The binder covers a surface of prostamide/prostaglandin F synthase where a largely hydrophobic helical stretch, edged by arginines, meets glycine-containing loops. It is a three-helix minibinder of 64 residues.

Target: MVDLTNISQNKIKNLTTGEVVPLESLWKDQTVVIVFFRRWGCMLCRVWAKEVSAIADLLKEHNVKLIGVGVEDFDSQEFVDGKFFKGELYVDIDKKTYAGLGFKRYNYFSVIASLFSGESRAAINKGRELKVSGNYKGDGLQNGGALVVKEGGKLLYSFKQDGPAQHVKNSKFLEVLGIPIPANIDEKTG

Starting binder: NEKEEFEKVMDVYDKIEEAVDEEKEESADGGESFEEILAKALEKMKKEYGDELDDILDKILKYL

In silico complex, binder last:
């Protein structure tokens, strides 16, 4: 039940060019997959970025743009330099898009508890095997999510995280887009 | 460096996970929530880490 009209004019800034545009510009002329990261320095965010990057070339072949959004005006350079994400990166400078999409903030104890769940343990071990680490900056209580928006603004899929390790499988993004799913795509990183 | 600190924090994460697993096995009827199981595990960990446990948990939260 996500409503894009309330957030469509929120300002985002391209991390490469510095250009400030309204959020709706992301889907004006092209279908888009958008991942909203919790913070630039979280290990699990960086793992998700690498996972979704496994389909970056496939999305490009089908004229679908891959976009990552963060909320922190600071500390993005380490994320960029780490080459965790193959799509375009933006920051939500209006600071209200996450709330407008219904991405909630965690209760402190609840987020600690979620990090010890079996799902989180598996994702953390994957990050350790990939030699991904994090940093001790920023605010660990914001959740993220994802959208798939068809060219022109029709919402095809929305996802709200309910734990730091909840990542949309690449096969789900491809299914929503009607793109044939390669073998083992959910096991790959880019 | 931050990489070395990350590894130290993950060593404590592993110890907490072990304590959680032990508490899960000791759960009498499975009626306890995971949060209750975790709270018991952390109470035991407080004996080892004392007042520093909260700082360690904050590091775990932020690094992950």
């Amino acid at each position: 039940m996500v409503d894009l009209t309330n957030i469509s004019q929120n300002k985002i800034k391209n991390l490469t060019t510095g250009e400030v545009v309204p959020l709706e510009s992301l889907w004006k002329d092209q279908t888009v997959v958008i991942v909203f990261f919790r913070r630039w320095g979280c290990m699990l965010c960086r793992v998700w970025a690498k996972e979704v990057s496994a389909i970056a070339d496939l999305l490009k072949e089908h004229n679908v743009k891959l976009i990552g959004v963060g909320v922190e005006d600071f500390d993005s350079q380490e994320f960029v330099d780490g080459k965790f994400f193959k799509g375009e990166l933006y920051v939500d400078i209006d600071k209200k898009t996450y709330a407008g999409l219904g991405f909630k903030r965690y209760n402190y104890f609840s987020v600690i508890a979620s990090l010890f769940s079996g799902e989180s343990r598996a994702a953390i071990n994957k990050g350790r095997e990939l030699k991904v680490s994090g940093n001790y900056k920023g605010d660990g209580l914001q959740n993220g999510g994802a959208l798939v928006v068809k060219e022109g603004g029709k919402l095809l899929y929305s996802f709200k995280q309910d734990g730091p390790a909840q990542h949309v499988k690449n096969s789900k993004f491809l299914e929503v887009l009607g793109i044939p799913i390669p073998a083992n795509i959910d096991e790959k990183t880019g | 460096n931050e990489k070395e600190e990350f590894e130290k924090v993950m060593d404590v994460y592993d110890k907490i996970e072990e304590a959680v697993d032990e508490e899960k096995e000791e759960s009498a009827d499975g009626g306890e929530s995971f949060e209750e199981i975790l709270a018991k595990a952390l109470e035991k960990m407080k004996k080892e880490y004392g007042d520093e446990l909260d700082d360690i948990l904050d590091k775990i939260l932020k690094y992950l």

Every structure and binding effect here comes from a computer prediction, and none is measured. Each step makes substitutions in the reference, the best binder so far.

## Step 1

Problem: True or false: L42V with L64F strengthens predicted binding.

Solution: False; it is essentially unchanged, and the reference stays. At the binder's tip, Phe64 trades packing against target Leu115 for Leu44 and keeps its backbone hydrogen bond, plausibly an even exchange. In helix 2, Val42 gives up only a faint contact with target Phe109.

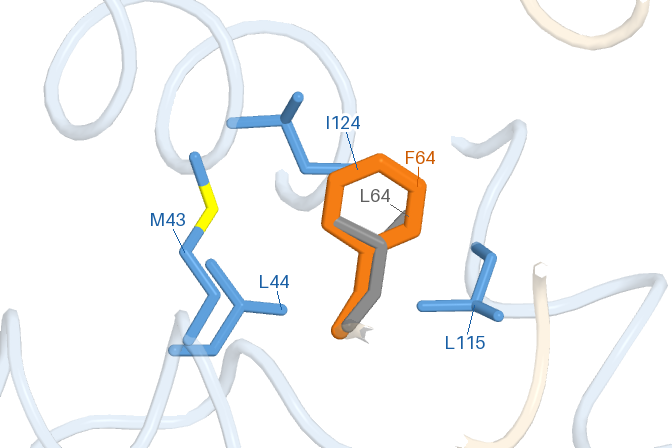
L64F beside target Met43, Leu44, Leu115 and Ile124, with the old side chain gray, the new orange and the target's residues blue. Throughout, dashed lines are the polar contacts of just the one model drawn; the text goes by what most predictions agree on, which may be fewer bonds.

## Step 2

Problem: Is the D58Y, Y63L variant predicted to bind more tightly or more loosely?

Solution: Neither, so the reference holds. In helix 3, Tyr58 loses aspartate's hydrogen bond to target Tyr136, and Leu63 leaves target Asn135. New hydrogen bonds from binder Lys62 to that loop's backbone may compensate.

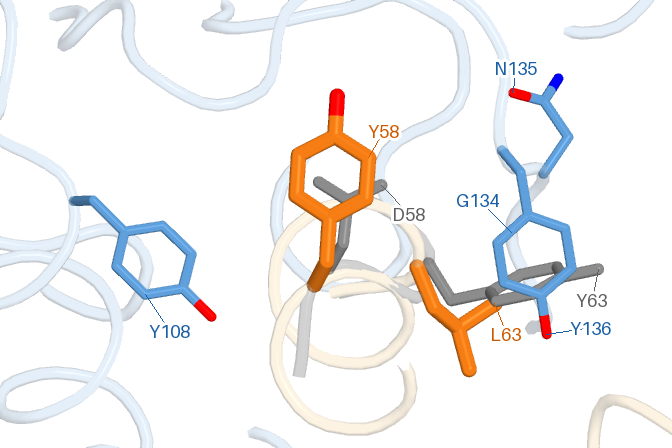
Y63L and D58Y near target Tyr108, Asn135 and Tyr136.

## Step 3

Problem: Would adopting D58K and K59W improve modelled binding?

Solution: No, it is a setback, and both are dropped. Lys58 rests against target Tyr108, while Trp59 finds no lasting partner. Both positions let go of target Tyr136, which may explain the loss.

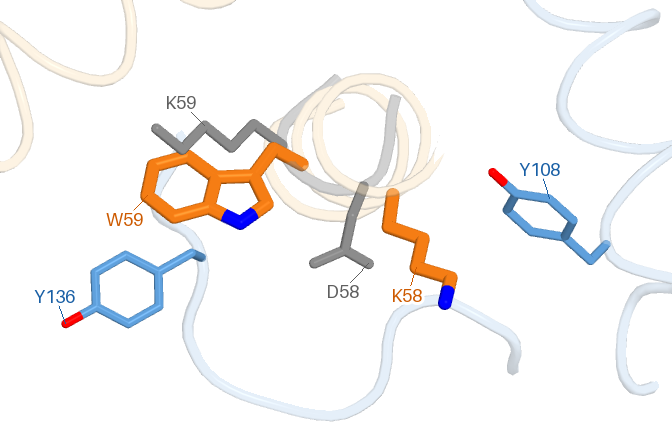
D58K and K59W with target Tyr108 and Tyr136.

## Step 4

Problem: Do F34Y and D58N make the binder less effective in the prediction?

Solution: No, equally effective; the reference remains. In helix 2, Tyr34 gains hydrogen bonds to the backbone of target Ala113 and Ser117 but leaves Phe116. Asn58 loses the bond to target Tyr136. Gains and losses seem to cancel.

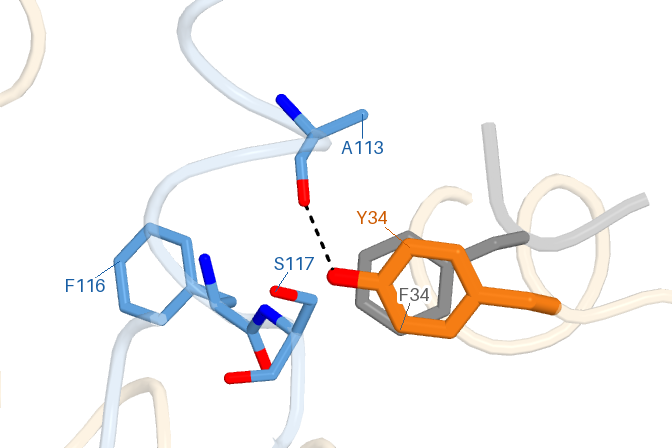
F34Y beside target Ala113, Phe116 and Ser117.

## Step 5

Problem: True or false: L61H with Y63R strengthens computed binding.

Solution: False; it weakens, and neither is kept. Arg63 adds hydrogen bonds to target Gly134 and Tyr136, while His61 keeps leucine's neighbours and adds target Ile112. These gains do not explain the decline, though placing polar histidine among hydrophobic groups may be costly.

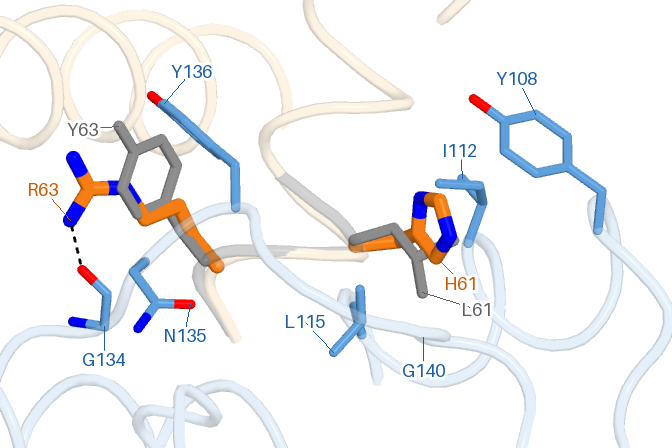
Y63R and L61H among target Tyr108, Ile112, Gly134 and Tyr136.

## Step 6

Problem: Do E2R, Y13R, Y63I and L64V tighten or loosen predicted binding?

Solution: They loosen it and are discarded. In helix 1, Arg2 forms a salt bridge with target Glu78, but Arg13 loses tyrosine's hydrogen bond and packing with target Leu115 and approaches the like-charged Arg128. Ile63 and Val64 keep their backbone bonds. Position 13 is a plausible culprit, though it is not tested alone.

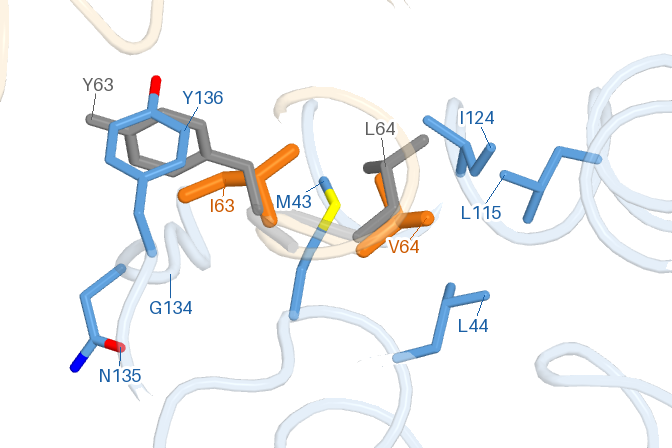
Y63I and L64V near target Met43, Leu44, Ile124 and Tyr136.

## Step 7

Problem: Would switching to the M10W, Y63F variant improve expected binding?

Solution: No, it is a sideways move and is not adopted. Trp10 in helix 1 adds packing against target Met43 and Ile124, and Phe63 trades target Asn135 for Met43. Binder Glu2 loses its hold on target Asn135 and Tyr136, perhaps offsetting the extra packing.

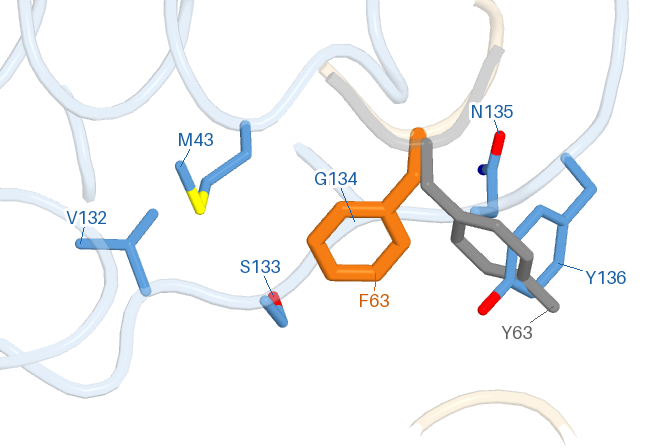
Y63F with target Met43 and the loop from Val132 to Tyr136.

## Step 8

Problem: Do E35A, L57W, K59S and L61F make modelled binding less effective?

Solution: Yes, far less, so the reference stays. The original residues touch target Phe109, Ile112, Tyr136 and, at position 61, Tyr108, Val111 and Gly140. The variant cannot be placed reliably, so crowding by the two new aromatic side chains is only a guess.

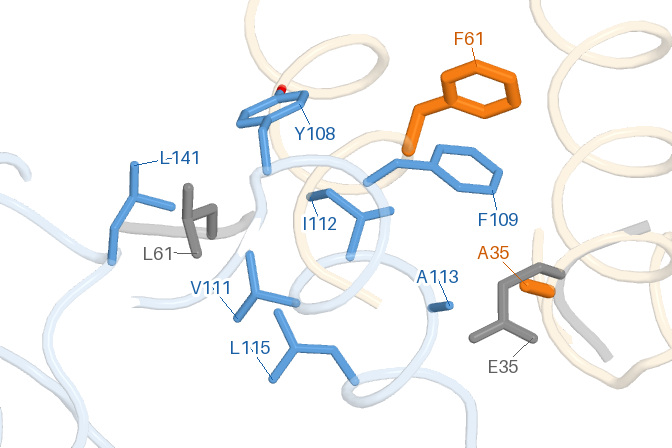
L61F and E35A laid onto the reference's pose, near target Tyr108, Phe109 and Val111.

## Step 9

Problem: True or false: M10L with F34H strengthens predicted binding.

Solution: True, and this variant becomes the reference. Leu10 lies against target Arg128, as methionine does. His34 hydrogen-bonds to the backbone of target Ala113 while staying against Phe116, the contact that binder Tyr34 gives up. Having both may help, although M10L could share the credit.

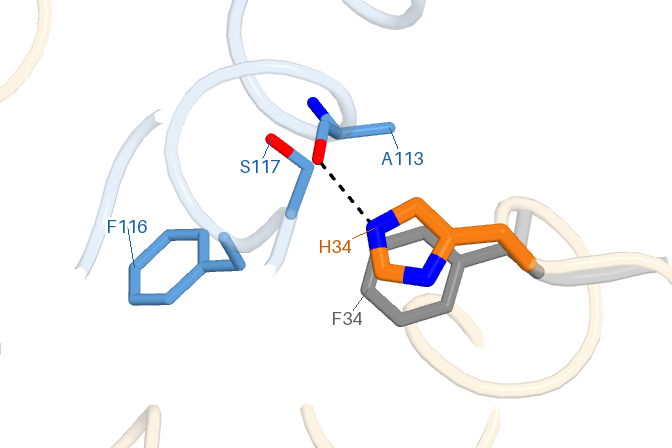
F34H beside target Ala113, Phe116 and Ser117.

## Step 10

Problem: Is the E35M, I60L variant expected to bind more tightly or more loosely?

Solution: More loosely, so it is set aside. In the reference, binder Glu35 touches target Phe109 and Ala113 and hydrogen-bonds to Ser110; methionine keeps only Ala113. Closer packing of Leu60 against target Phe116 apparently cannot make up the difference.

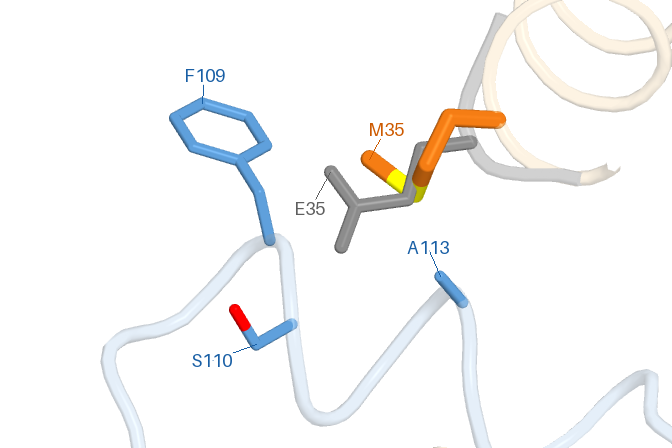
E35M near target Phe109, Ser110 and Ala113.

## Step 11

Problem: Would adopting G30D and L38V improve computed binding?

Solution: Yes, and both carry forward. The smaller Val38 loses target Ile112 but keeps Phe109 and Ala113, while binder Val20 and Ala39 now reach target Phe116 and Phe109, respectively. The helices may settle closer. Asp30, in a binder loop, has no stable target contact but could act indirectly.

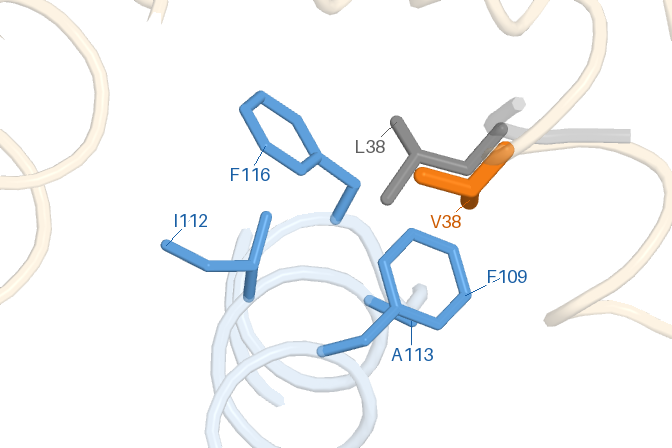
L38V among target Phe109, Ile112, Ala113 and Phe116.

## Step 12

Problem: Do Y13I, D14W, V38W and L64V make predicted binding less effective?

Solution: Yes, by a wide margin; none is kept. No dependable complex emerges, so any cause is inferred. The substitutions remove the hydroxyl that bonds to target Leu115 and the charge that pairs with target Arg128, and add bulk facing target Phe109 and Ala113.

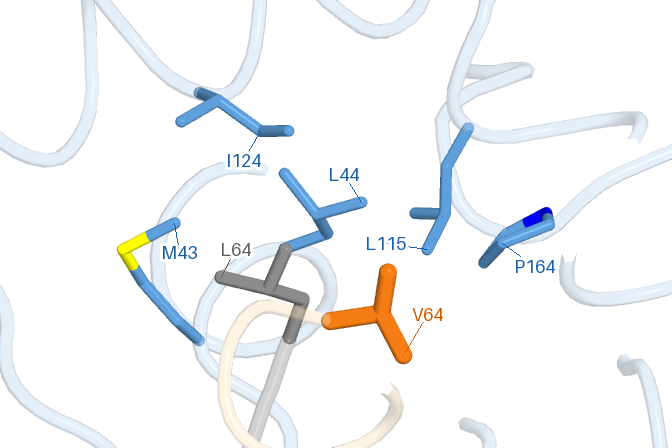
L64V with target Met43, Leu44, Leu115, Ile124 and Pro164.

## Step 13

Problem: True or false: E2R with D58N strengthens modelled binding.

Solution: False; it gets weaker, and the reference holds. Arg2 pairs with target Glu78 but loses the hydrogen bond to Tyr136's backbone and nears the positive Lys137. Asn58 still bonds to target Tyr136, so suspicion falls mainly on E2R.

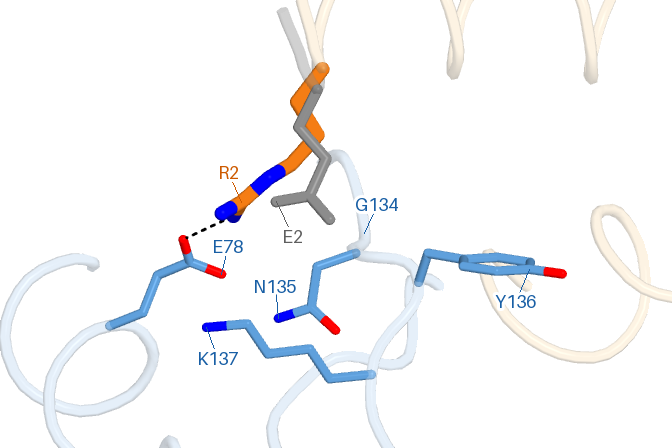
E2R near target Glu78, Asn135, Tyr136 and Lys137.

## Step 14

Problem: Do K8Y, E17A, D58H and L61M tighten or loosen predicted binding?

Solution: They tighten it, giving a new reference. Flexible, hydrophobic Met61 keeps leucine's contacts and reaches target Leu141. His58 still lies against target Tyr136, exchanging the hydrogen bond there for one from its backbone to Tyr108. Ala17 loses the salt bridge to target Arg121 but touches Phe116, and binder Tyr8 has no steady partner. Binder Lys62 gains bonds to the backbone of target Tyr136 and Gly138. Helix 3 may fit better, but no substitution is isolated.

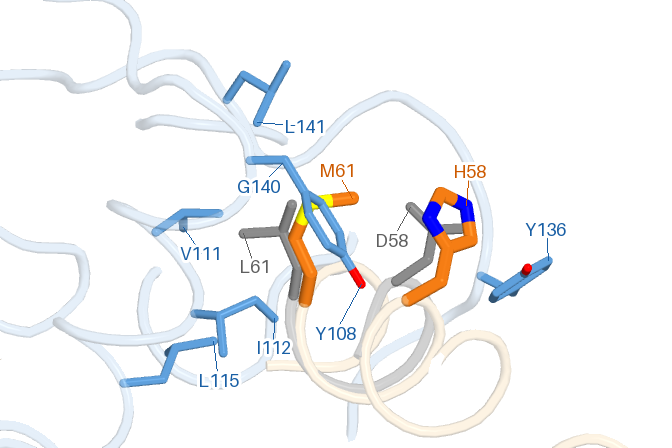
L61M and D58H among target Tyr108, Val111, Tyr136 and Leu141.

## Step 15

Problem: Would switching to the L42V, K44Q variant improve expected binding?

Solution: No, it is a lateral change, and the reference remains. Both helix 2 positions seem peripheral: Val42 only grazes target Phe109, and neither lysine nor glutamine at 44 holds a contact.

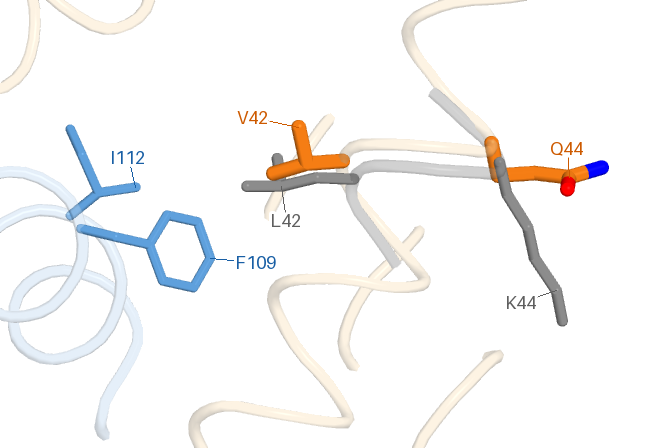
L42V and K44Q with target Phe109 and Ile112.

## Step 16

Problem: Do D11E and L42V make computed binding less effective?

Solution: No, equally effective, and neither is adopted. Binder Glu11, like the aspartate it replaces, has no lasting target contact, and Val42 again just brushes target Phe109, which probably explains the indifference.

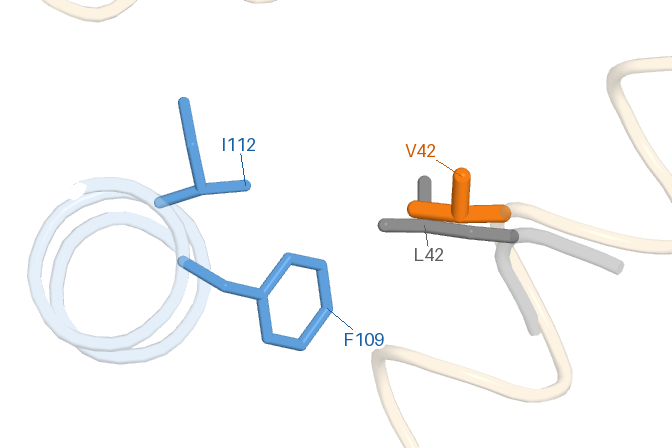
L42V beside target Phe109 and Ile112.

## What the target wants

The best design comes from step 14 and is predicted to bind far better than the start. It carries K8Y, M10L, E17A, G30D, F34H, L38V, D58H and L61M.

Final binder: NEKEEFEYVLDVYDKIAEAVDEEKEESADDGESHEEIVAKALEKMKKEYGDELDDILHKIMKYL

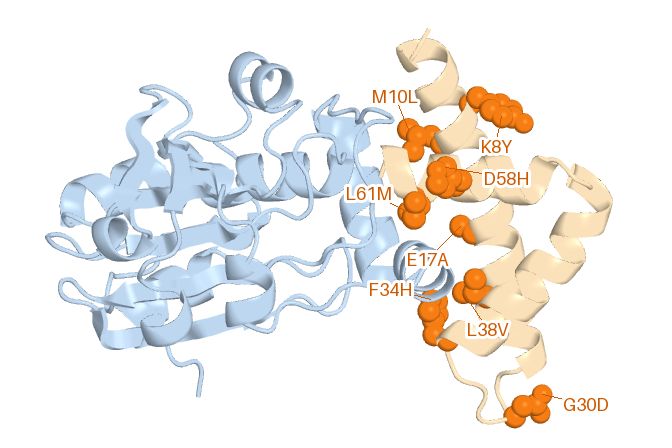
The final complex, target pale blue and binder pale orange, with side chains that differ from the start as orange spheres.

Against the target's helical patch from Tyr108 to Phe116, the predictions favor moderately sized hydrophobic side chains: binder Ile16, Val20, Val38, Leu57 and Met61. They also favor rings that both pack and hydrogen-bond to the target's backbone, as binder Tyr13 and His34 do. Binder Asp14 and Asp21 supply negative charges for target Arg128 and Arg121.

Along the loops, the favored design surrounds target Tyr136 with binder Glu2, His58, Lys59, Lys62 and Tyr63, and sets binder Phe6 against target Met43. Binder positions 63 and 64 hold target Met43 and Leu44 through backbone bonds that survive several side-chain changes.

Because substitutions come in groups, the cautions are tentative. The predictions disfavor variants with arginine at binder position 2 or 13, histidine at 61, large aromatics at 38, 57 or 61, or the loss of binder Glu35 or Lys59.